Client: My target is the symmetrical bis(5'-nucleosyl)-tetraphosphatase from Coprococcus: MMEIQEIEEMLQQKQNPHRYRHTIGVRYTSICLAMRYGEDLTKSSYAGLLHDCAKHMSGEKLLEKCRSHHLPVSDVEAKNPFLLHGRVGAWLARHRYGVEDPEILSAIEWHTTGKPDMTLLEKIVFTADYIEPGRDQAPNLAWLRQLAFTDIDQAVCEILKQTLDYLRDQGGEIDPATEVTYSYYLQKCAEDAES

My starting nanobody is: QVQLQESGGGLVQAGGSLRLSCAASGRTFSDYDMGWYRQAPGKEREFVATIDSGGSAEYADSVKGRFTISRDNAKNTVYLQMNSLKPEDTAVYYCAADRGPRYGPYSPGFGGFYWGQGTQVTVSS

Computed backbone of the complex, before any changes:
Amino acid sequence: MMEIQEIEEMLQQKQNPHRYRHTIGVRYTSICLAMRYGEDLTKSSYAGLLHDCAKHMSGEKLLEKCRSHHLPVSDVEAKNPFLLHGRVGAWLARHRYGVEDPEILSAIEWHTTGKPDMTLLEKIVFTADYIEPGRDQAPNLAWLRQLAFTDIDQAVCEILKQTLDYLRDQGGEIDPATEVTYSYYLQKCAEDAES
Amino acid sequence: QVQLQESGGGLVQAGGSLRLSCAASGRTFSDYDMGWYRQAPGKEREFVATIDSGGSAEYADSVKGRFTISRDNAKNTVYLQMNSLKPEDTAVYYCAADRGPRYGPYSPGFGGFYWGQGTQVTVSS
């Protein structure tokens, strides 16, 4: 597995400074959430650092990588190839950066849409991507940041709600995986409140 | 969709200047962070310069002080003024558009990272 400093140098060379600052923001926010919730700090550091490692790729390149390496592509993803940056990012993390841990790879793959019943690491990276200190466009961000450090499942649910509201306002095709993830966490949070 | 087309590349002597242009079409240009990247033969593509929607620019250390990025939102165009060119600046230069992280991690219909076709810059000794 490549050392963190070497990965940082490679990403800083490839990413524009705004994207790189976001990447570093997600890395350290993931570490802080890991400290709060008892996740492995090294896993959180790698997953956060690498979550957007394929973000610089065009839609055509993302599709080519999936075809040549036999990665699955849904009909929605074929129409909106930018949705593939998580899956291709997990492939790059393994084959370019030497990440073997399936938990880290899964957190990279699913960081955009989430999935039902995410691991703690997956929830950490998903949440950090939305709340890291460089973000400034989400509604009620100060409150959401506090919620993330109080109850990560409620934070995940709120992030999915805000993401779906934004995407519906923009008009476009929404990956059904995002809606499935939201339905799961909406139900989970309702059940937890009844306990 | 955003489509990007670069122009202005060519052959120039060391110490000379070139001005690259990148014309953008599609959705609102002013929503995008615009940038320039370059790829020399046998090397990976590297960052050169970026300019956000408000006009704030940042540069790679290797070009700082020699290159200037600018944008004209009315013309949907980004420019790269390259002065004091060196043979090491020889590369294919790509324009890029990035909706940026400020729109959240999920924006497939209105975001993404878009690349132009590239324009060759060759700096001879």
């Amino acid at each position: 597995m490549m050392e963190i400093q070497e990965i940082e140098e490679m990403l800083q060379q490839k990413q524009n400074p705004h994207r790189y600052r976001h990447t570093i923001g997600v890395r350290y926010t993931s570490i802080c959430l890991a400290m709060r919730y008892g996740e492995d700090l090294t896993k959180s550091s790698y997953a956060g650092l690498l979550h957007d490692c394929a973000k610089h790729m065009s839609g055509e390149k993302l599709l080519e990588k999936c075809r040549s390496h036999h990665l699955p592509v849904s009909d929605v993803e074929a129409k909106n190839p930018f949705l593939l940056h998580g899956r291709v990012g997990a492939w790059l993390a393994r084959h370019r950066y030497g990440v073997e841990d399936p938990e880290i790879l899964s957190a990279i793959e699913w960081h955009t849409t989430g999935k039902p019943d995410m691991t703690l690491l997956e929830k950490i990276v998903f949440t950090a991507d939305y709340i890291e200190p460089g973000r400034d466009q989400a509604p009620n961000l100060a409150w959401l940041r506090q919620l993330a450090f109080t109850d990560i499942d409620q934070a995940v649910c709120e992030i999915l709600k805000q993401t779906l509201d934004y995407l519906r306002d923009q008009g476009g095709e929404i990956d059904p995986a995002t809606e499935v993830t939201y339905s799961y966490y909406l139900q989970k949070c309702a059940e937890d409140a009844e306990s | 969709q955003v489509q990007l087309q670069e122009s202005g590349g060519g052959l120039v002597q060391a110490g000379g200047s070139l001005r690259l242009s990148c014309a953008a079409s599609g959705r609102t240009f002013s929503d995008y962070d615009m940038g320039w990247y370059r790829q020399a033969p046998g090397k990976e593509r590297e960052f050169v310069a970026t300019i956000d929607s408000g006009g704030s620019a940042e540069y790679a250390d290797s070009v700082k002080g020699r290159f200037t990025i600018s944008r004209d939102n009315a013309k949907n165009t980004v420019y790269l003024q390259m002065n004091s060119l060196k043979p090491e600046d020889t590369a294919v230069y790509y324009c890029a558009a990035d909706r940026g992280p400020r729109y959240g991690p999920y924006s497939p219909g209105f975001g993404g990272f878009y690349w132009g076709q590239g324009t060759q810059v060759t700096v001879s000794s």

How does it sit?

Consultant: All structures and binding changes here are computed, not measured. Numbering is sequential along each chain, with no antibody scheme.

In the binder's framework, Tyr37, Glu44 and Phe47 meet the target's Gln13 to Pro17 stretch. In CDR2, Glu58 forms a salt bridge with target Arg21. In CDR3, Asp98 pairs with target Arg19, while Pro101, Pro105, Phe113 and Tyr114 rest against target His22, Tyr130, His56 and Phe82, respectively.

Client: After changing binder Arg27 to Tyr, does it bind more or less avidly?

Consultant: Apparently neither; predicted binding looks unchanged. Neither side chain at this CDR1 position keeps in touch with the target. The start remains the incumbent, the best design so far, on which each mutant is built.

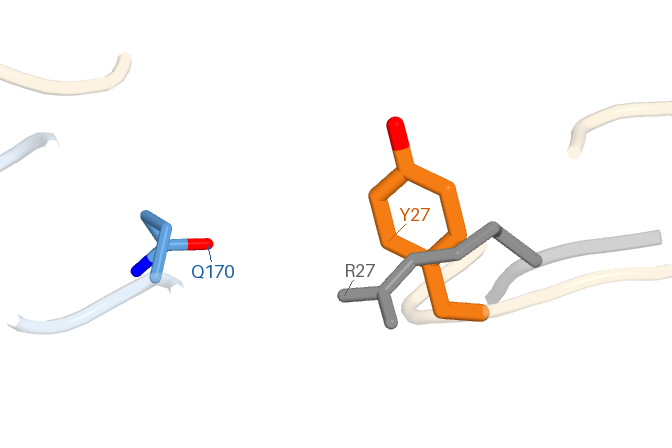
Arg27 to Tyr, with the old side chain gray, the new one orange and target Gln170 blue. These views use one predicted model apiece and draw its polar contacts as dashes; the text counts only contacts that most of the models share.

Client: Is the Phe113 to Glu mutant tighter or looser than the incumbent?

Consultant: Looser, by prediction. This CDR3 residue leaves target His56 for Phe82, and the pose shifts, breaking hydrogen bonds from binder Phe47 to target Gln13 and binder Asp98 to target Asn16. A carboxylate probably suits this spot less than a hydrophobic group. Phe113 stays.

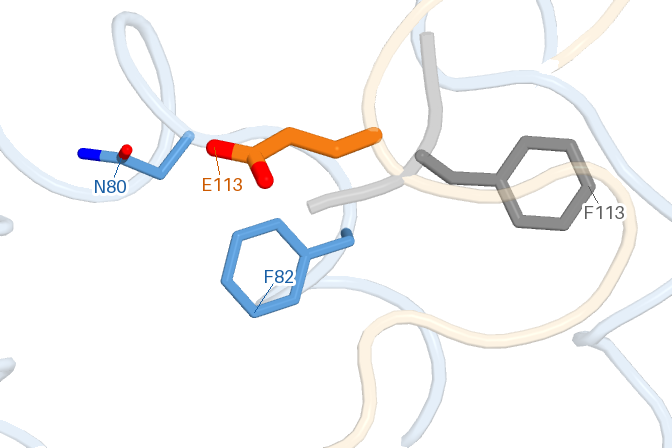
Phe113 to Glu with target Asn80 and Phe82, the old binder laid onto the new pose.

Client: How do Asp52 to Ala and Tyr106 to Phe together affect the bound state?

Consultant: Its modelled stability is about the same. CDR2 position 52 lets go of target His18, while CDR3 position 106 goes from grazing target Leu167 to lying against Tyr166. These effects may cancel or simply be small. Neither replacement is kept.

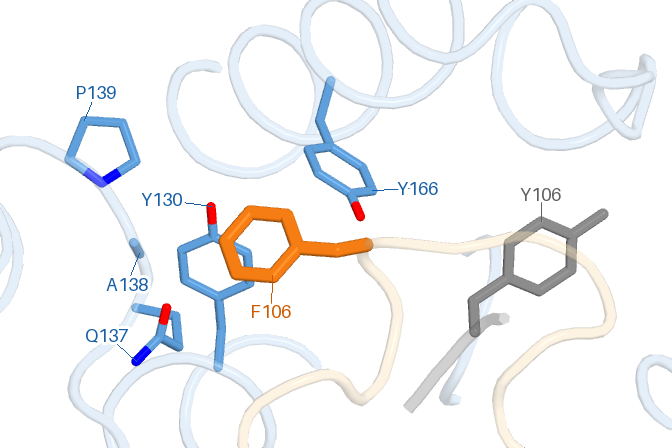
Tyr106 to Phe with target Tyr130, Pro139 and Tyr166, the old binder laid onto the new pose.

Client: So if I change Phe113 to Ile, does binding go down?

Consultant: No, it is predicted to go up. Isoleucine contacts target His56 as the ring does, and binder Thr50 now meets target Asn16, though binder Tyr37 loses its hydrogen bond to that residue's backbone. A compact, branched hydrophobe may fit more comfortably here. This becomes the incumbent.

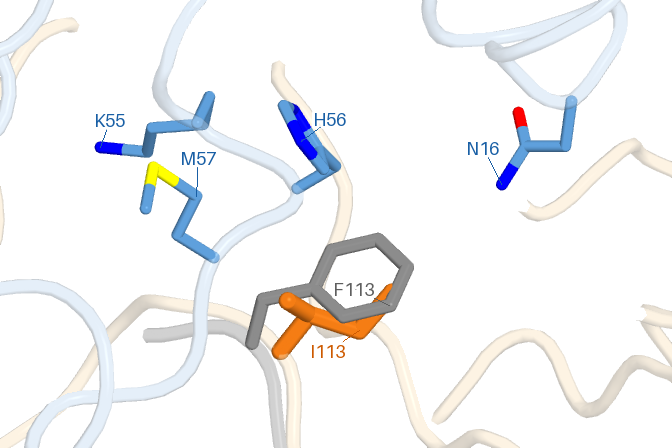
Phe113 to Ile with target Asn16, Lys55, His56 and Met57.

Client: Is binding gained or reduced with Tyr103 to Val?

Consultant: Neither, in the model. The CDR3 tyrosine only brushes target Arg135 and Tyr166, and valine has no lasting contact, so there seems little to lose. Tyr103 stays.

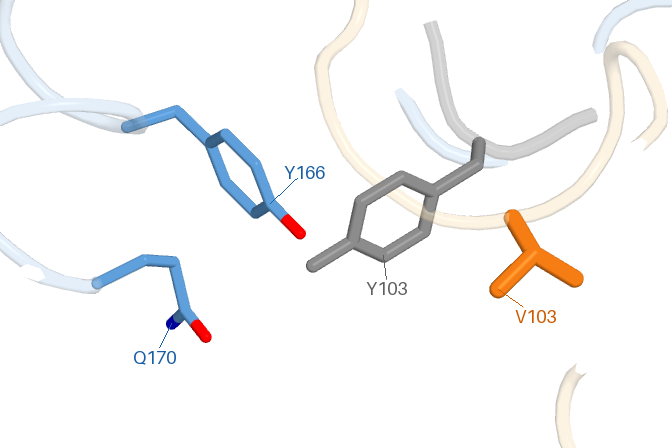
Tyr103 to Val with target Tyr166 and Gln170.

Client: Does Pro105 to Leu with Tyr106 to His improve binding, or is it a liability?

Consultant: It's a predicted liability. Position 105 trades target Tyr130 for Thr163 and Tyr166. Binder Tyr106 lies against target Thr112 in this incumbent; histidine keeps that, adding His85 and a hydrogen bond to Asp129. The added contacts don't explain the decline. Losing proline's rigidity might, but neither replacement is isolated, and both are dropped.

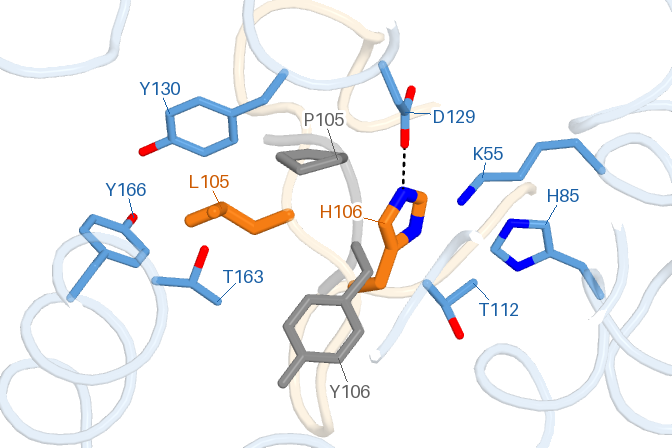
Pro105 to Leu and Tyr106 to His with target His85, Thr112, Asp129, Tyr130, Thr163 and Tyr166.

Client: After Tyr114 to Glu, does the nanobody bind more or less avidly?

Consultant: Less avidly, the prediction suggests. Tyrosine, at the end of CDR3, leans on target Phe82, whereas glutamate finds no steady partner. A negative charge is probably a poor neighbour for that nonpolar ring. Tyr114 stays.

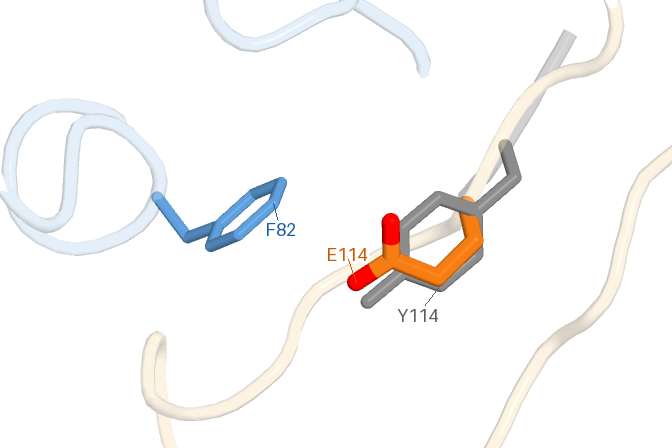
Tyr114 to Glu with target Phe82.

Client: Is a mutant with Pro101 to Leu and Pro108 to Ser tighter or looser?

Consultant: Looser, as computed. Leu101 keeps proline's contacts with target Arg19, His22 and Arg135 and adds His18. Position 108 swaps nonpolar contact with target Leu83 for a hydrogen bond to Lys55. That swap or a floppier CDR3 could be responsible, and the pair doesn't distinguish them. Both prolines stay.

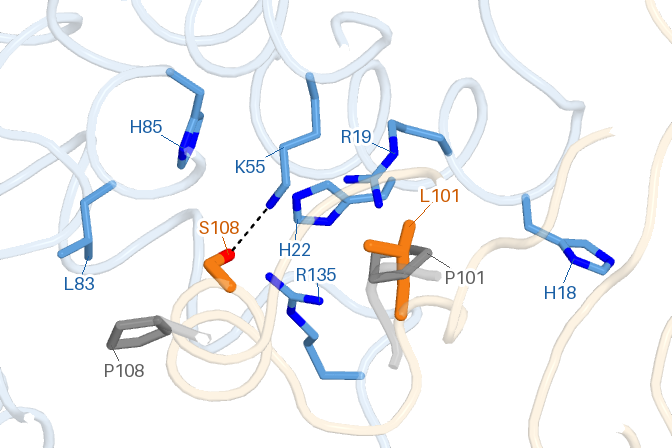
Pro101 to Leu and Pro108 to Ser with target His18, Arg19, His22, Lys55 and Leu83.

Client: How would you characterise the impact of Arg102 to Tyr on the bound state?

Consultant: The modelled bound state is stabilised. Arginine only skims target Arg135, Asp136 and Gln137. Tyrosine settles against target His22, Glu132, Gly134 and Arg135 and hydrogen-bonds to Glu132. A flat ring with a polar tip seems to suit this patch, and it avoids placing positive charge near Arg135. The incumbent now carries Tyr102 and Ile113.

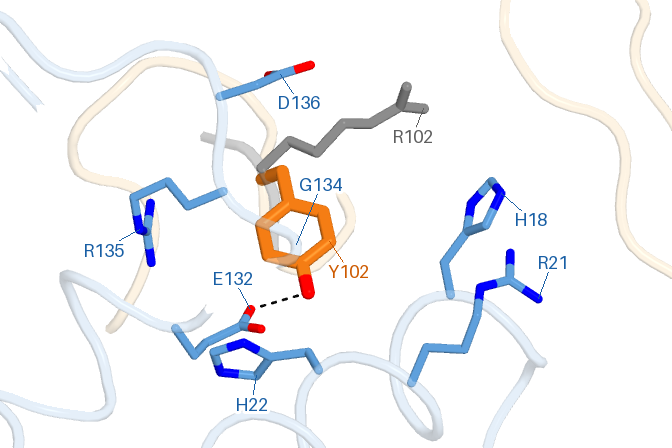
Arg102 to Tyr with target His22, Glu132, Gly134 and Arg135.

Client: If I introduce Gly109 to Leu, does binding go down?

Consultant: No, it is expected to hold steady. This CDR3 glycine sits loosely near target Leu83 and its surroundings, while leucine makes nonpolar contact with Leu83 and Leu167. The extra contact brings no evident benefit, so Gly109 stays.

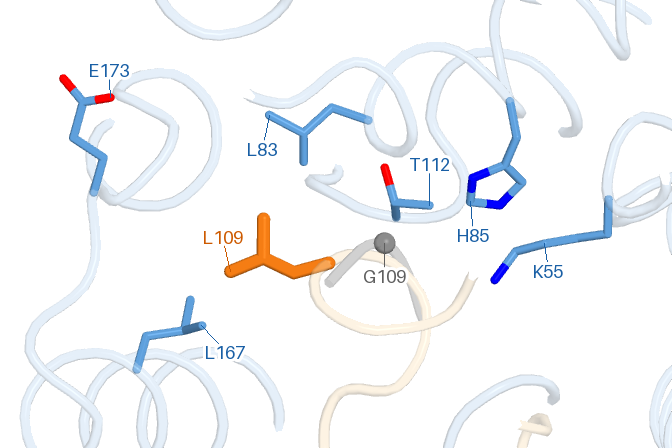
Gly109 to Leu with target Lys55, Leu83, His85 and Leu167.

Client: Is binding gained or reduced with Tyr106 to Phe alone?

Consultant: Neither; predicted binding is about the same. In this incumbent the ring lies against target Tyr130, Thr163 and Tyr166. Phenylalanine keeps those and adds Leu167, suggesting the hydroxyl is dispensable. The incumbent stands.

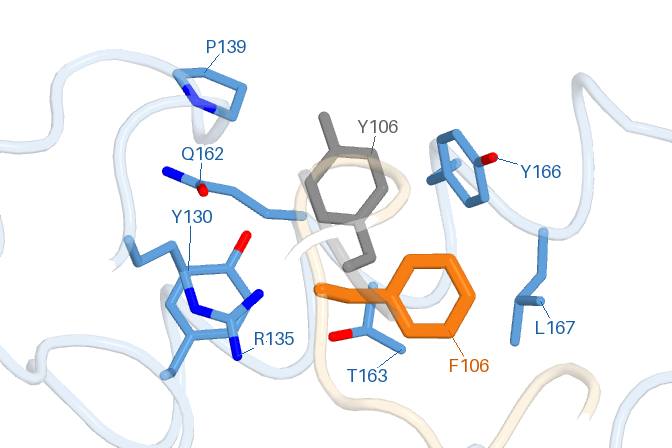
Tyr106 to Phe with target Tyr130, Thr163, Tyr166 and Leu167.

Client: Does Glu58 to Leu improve binding, or is it a liability?

Consultant: It's a large liability in the prediction. The CDR2 glutamate touches target Pro17, hydrogen-bonds to His18 and forms the salt bridge with Arg21. Leucine still touches Pro17 and His18 but can make neither polar interaction, so charge pairing probably matters more than filling the space. Glu58 stays.

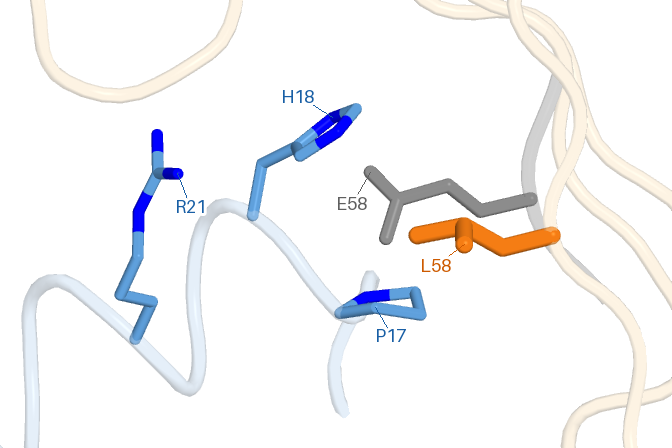
Glu58 to Leu with target Pro17, His18 and Arg21.

Client: After Phe110 to Ile, is binding more or less avid?

Consultant: Apparently neither, as modelled. Both side chains reach target Leu167 from CDR3, so that contact seems not to need an aromatic ring. Phe110 is retained.

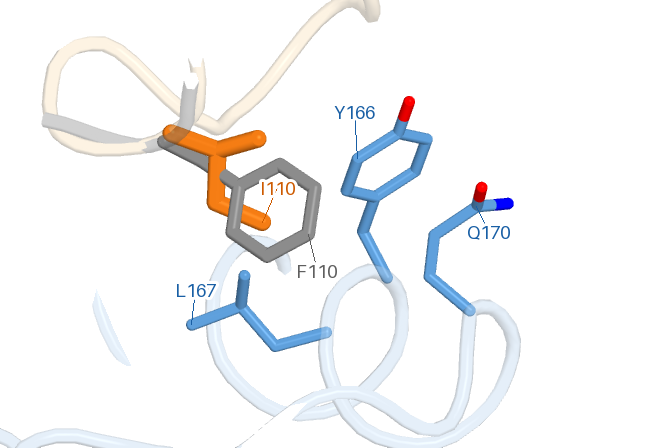
Phe110 to Ile with target Tyr166, Leu167 and Gln170.

Client: With Gly112 to Ile and Tyr114 to Asn, is the mutant tighter or looser?

Consultant: Neither; predicted affinity roughly matches the incumbent's. Position 112 loses a faint contact with target Phe82, position 114 loses a firmer one, and binder Glu58 drops its hydrogen bond to target His18. Losing Phe82 is therefore tolerable here. The earlier Glu114 penalty may reflect its charge, unless Ile112 somehow compensates. Neither replacement is kept.

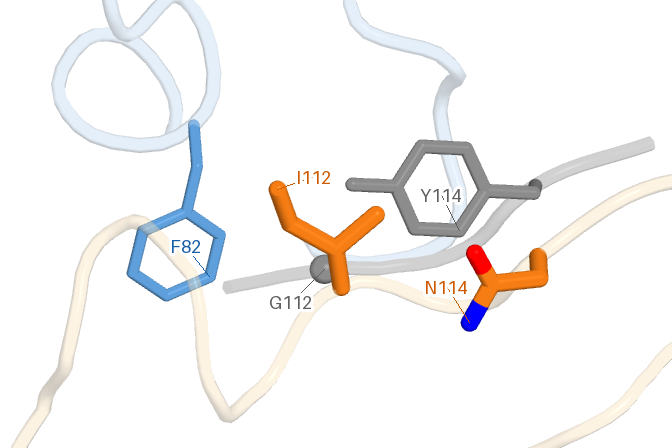
Gly112 to Ile and Tyr114 to Asn with target Phe82.

Client: What does Pro101 to Ala do to the bound state?

Consultant: It is destabilised in the model. Proline nestles against target His18, Arg19 and His22. Alanine keeps only His22, though its backbone hydrogen-bonds to target Arg135, and binder Tyr102 no longer lies against target Glu132. Since the Leu101 mutant also fares worse despite keeping its contacts, proline may help by shaping the loop. It stays.

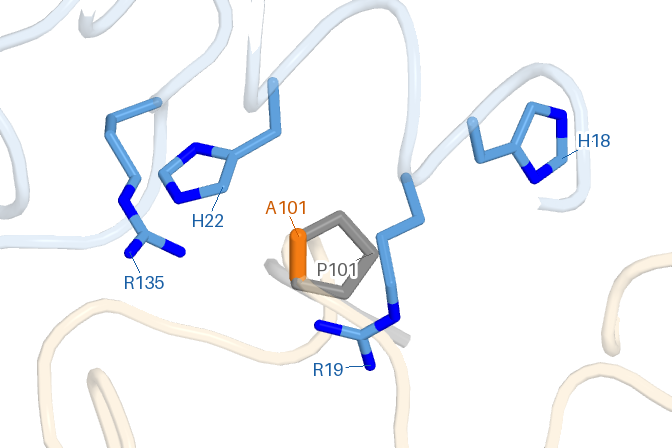
Pro101 to Ala with target His18, Arg19, His22 and Arg135.

Client: So if I change Ile113 to Val, does binding drop?

Consultant: No, computed binding holds steady. The shorter valine only grazes target His56, along with Lys55, Ser58 and Phe82. Being compact and branched may count for more than pressing on His56 as isoleucine does. Ile113 stays.

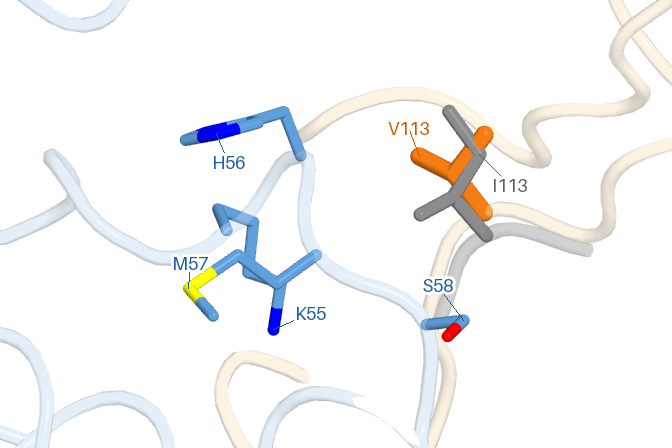
Ile113 to Val with target Lys55, His56, Met57 and Ser58.

Client: Is binding gained or reduced with Ser53 to Arg plus Gly111 to Tyr?

Consultant: Gained, by prediction. CDR2 position 53 has no stable target contact either way. Gly111 in CDR3 brushes target Lys55 and Phe82, whereas Tyr111 hydrogen-bonds to Lys55 through its own backbone. Binder Tyr37, Pro108 and Phe110 pick up target Asn16, Thr163 and Asn80, respectively, while binder Glu58 loses its bond to target His18 and binder Ile113 leaves target His56. CDR3 may be resettling, but neither replacement can take sole credit. Both join the incumbent.

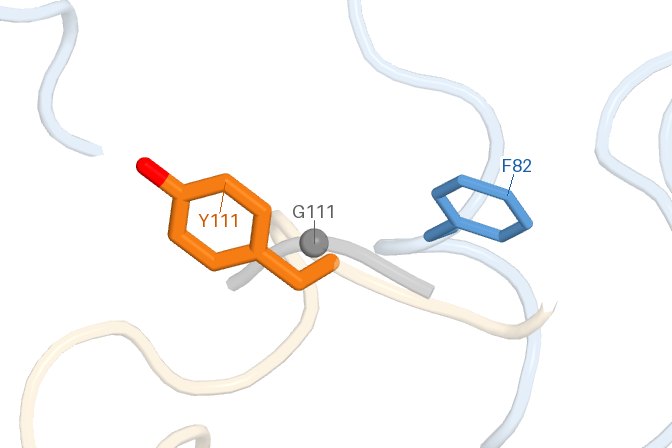
Gly111 to Tyr with target Phe82.

Client: Which design is best overall?

Consultant: The one combining Ser53 to Arg, Arg102 to Tyr, Gly111 to Tyr and Phe113 to Ile. It is predicted to bind far better than the start, with a confidently modelled interface: QVQLQESGGGLVQAGGSLRLSCAASGRTFSDYDMGWYRQAPGKEREFVATIDRGGSAEYADSVKGRFTISRDNAKNTVYLQMNSLKPEDTAVYYCAADRGPYYGPYSPGFYGIYWGQGTQVTVSS

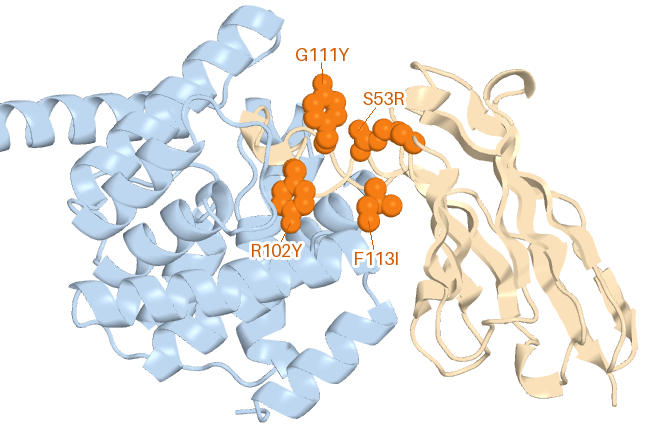
The whole final complex, target pale blue and binder pale orange, with side chains that differ from the start as orange spheres.

Client: What does this target want from a binder?

Consultant: The predictions favor acidic binder residues facing the target's basic ones: Glu58 with Arg21, Asp98 with Arg19, and Glu44 with Lys14 and Arg96. Of those, only Glu58 is probed by a mutant. Framework Tyr37, Phe47 and Trp115 also line the interface, unvaried.

In CDR3, they favor proline at 101 against target His18, Arg19 and His22, tyrosine at 102 beside target Glu132, and isoleucine or valine at 113. Arg53 and Tyr111 are supported only as a pair. Position 106 accepts tyrosine or phenylalanine, and 110 phenylalanine or isoleucine.

They disfavor leucine at 58 most of all, then glutamate at 113 or 114, alanine at 101, and the paired replacements that remove CDR3 prolines, even where those add contacts.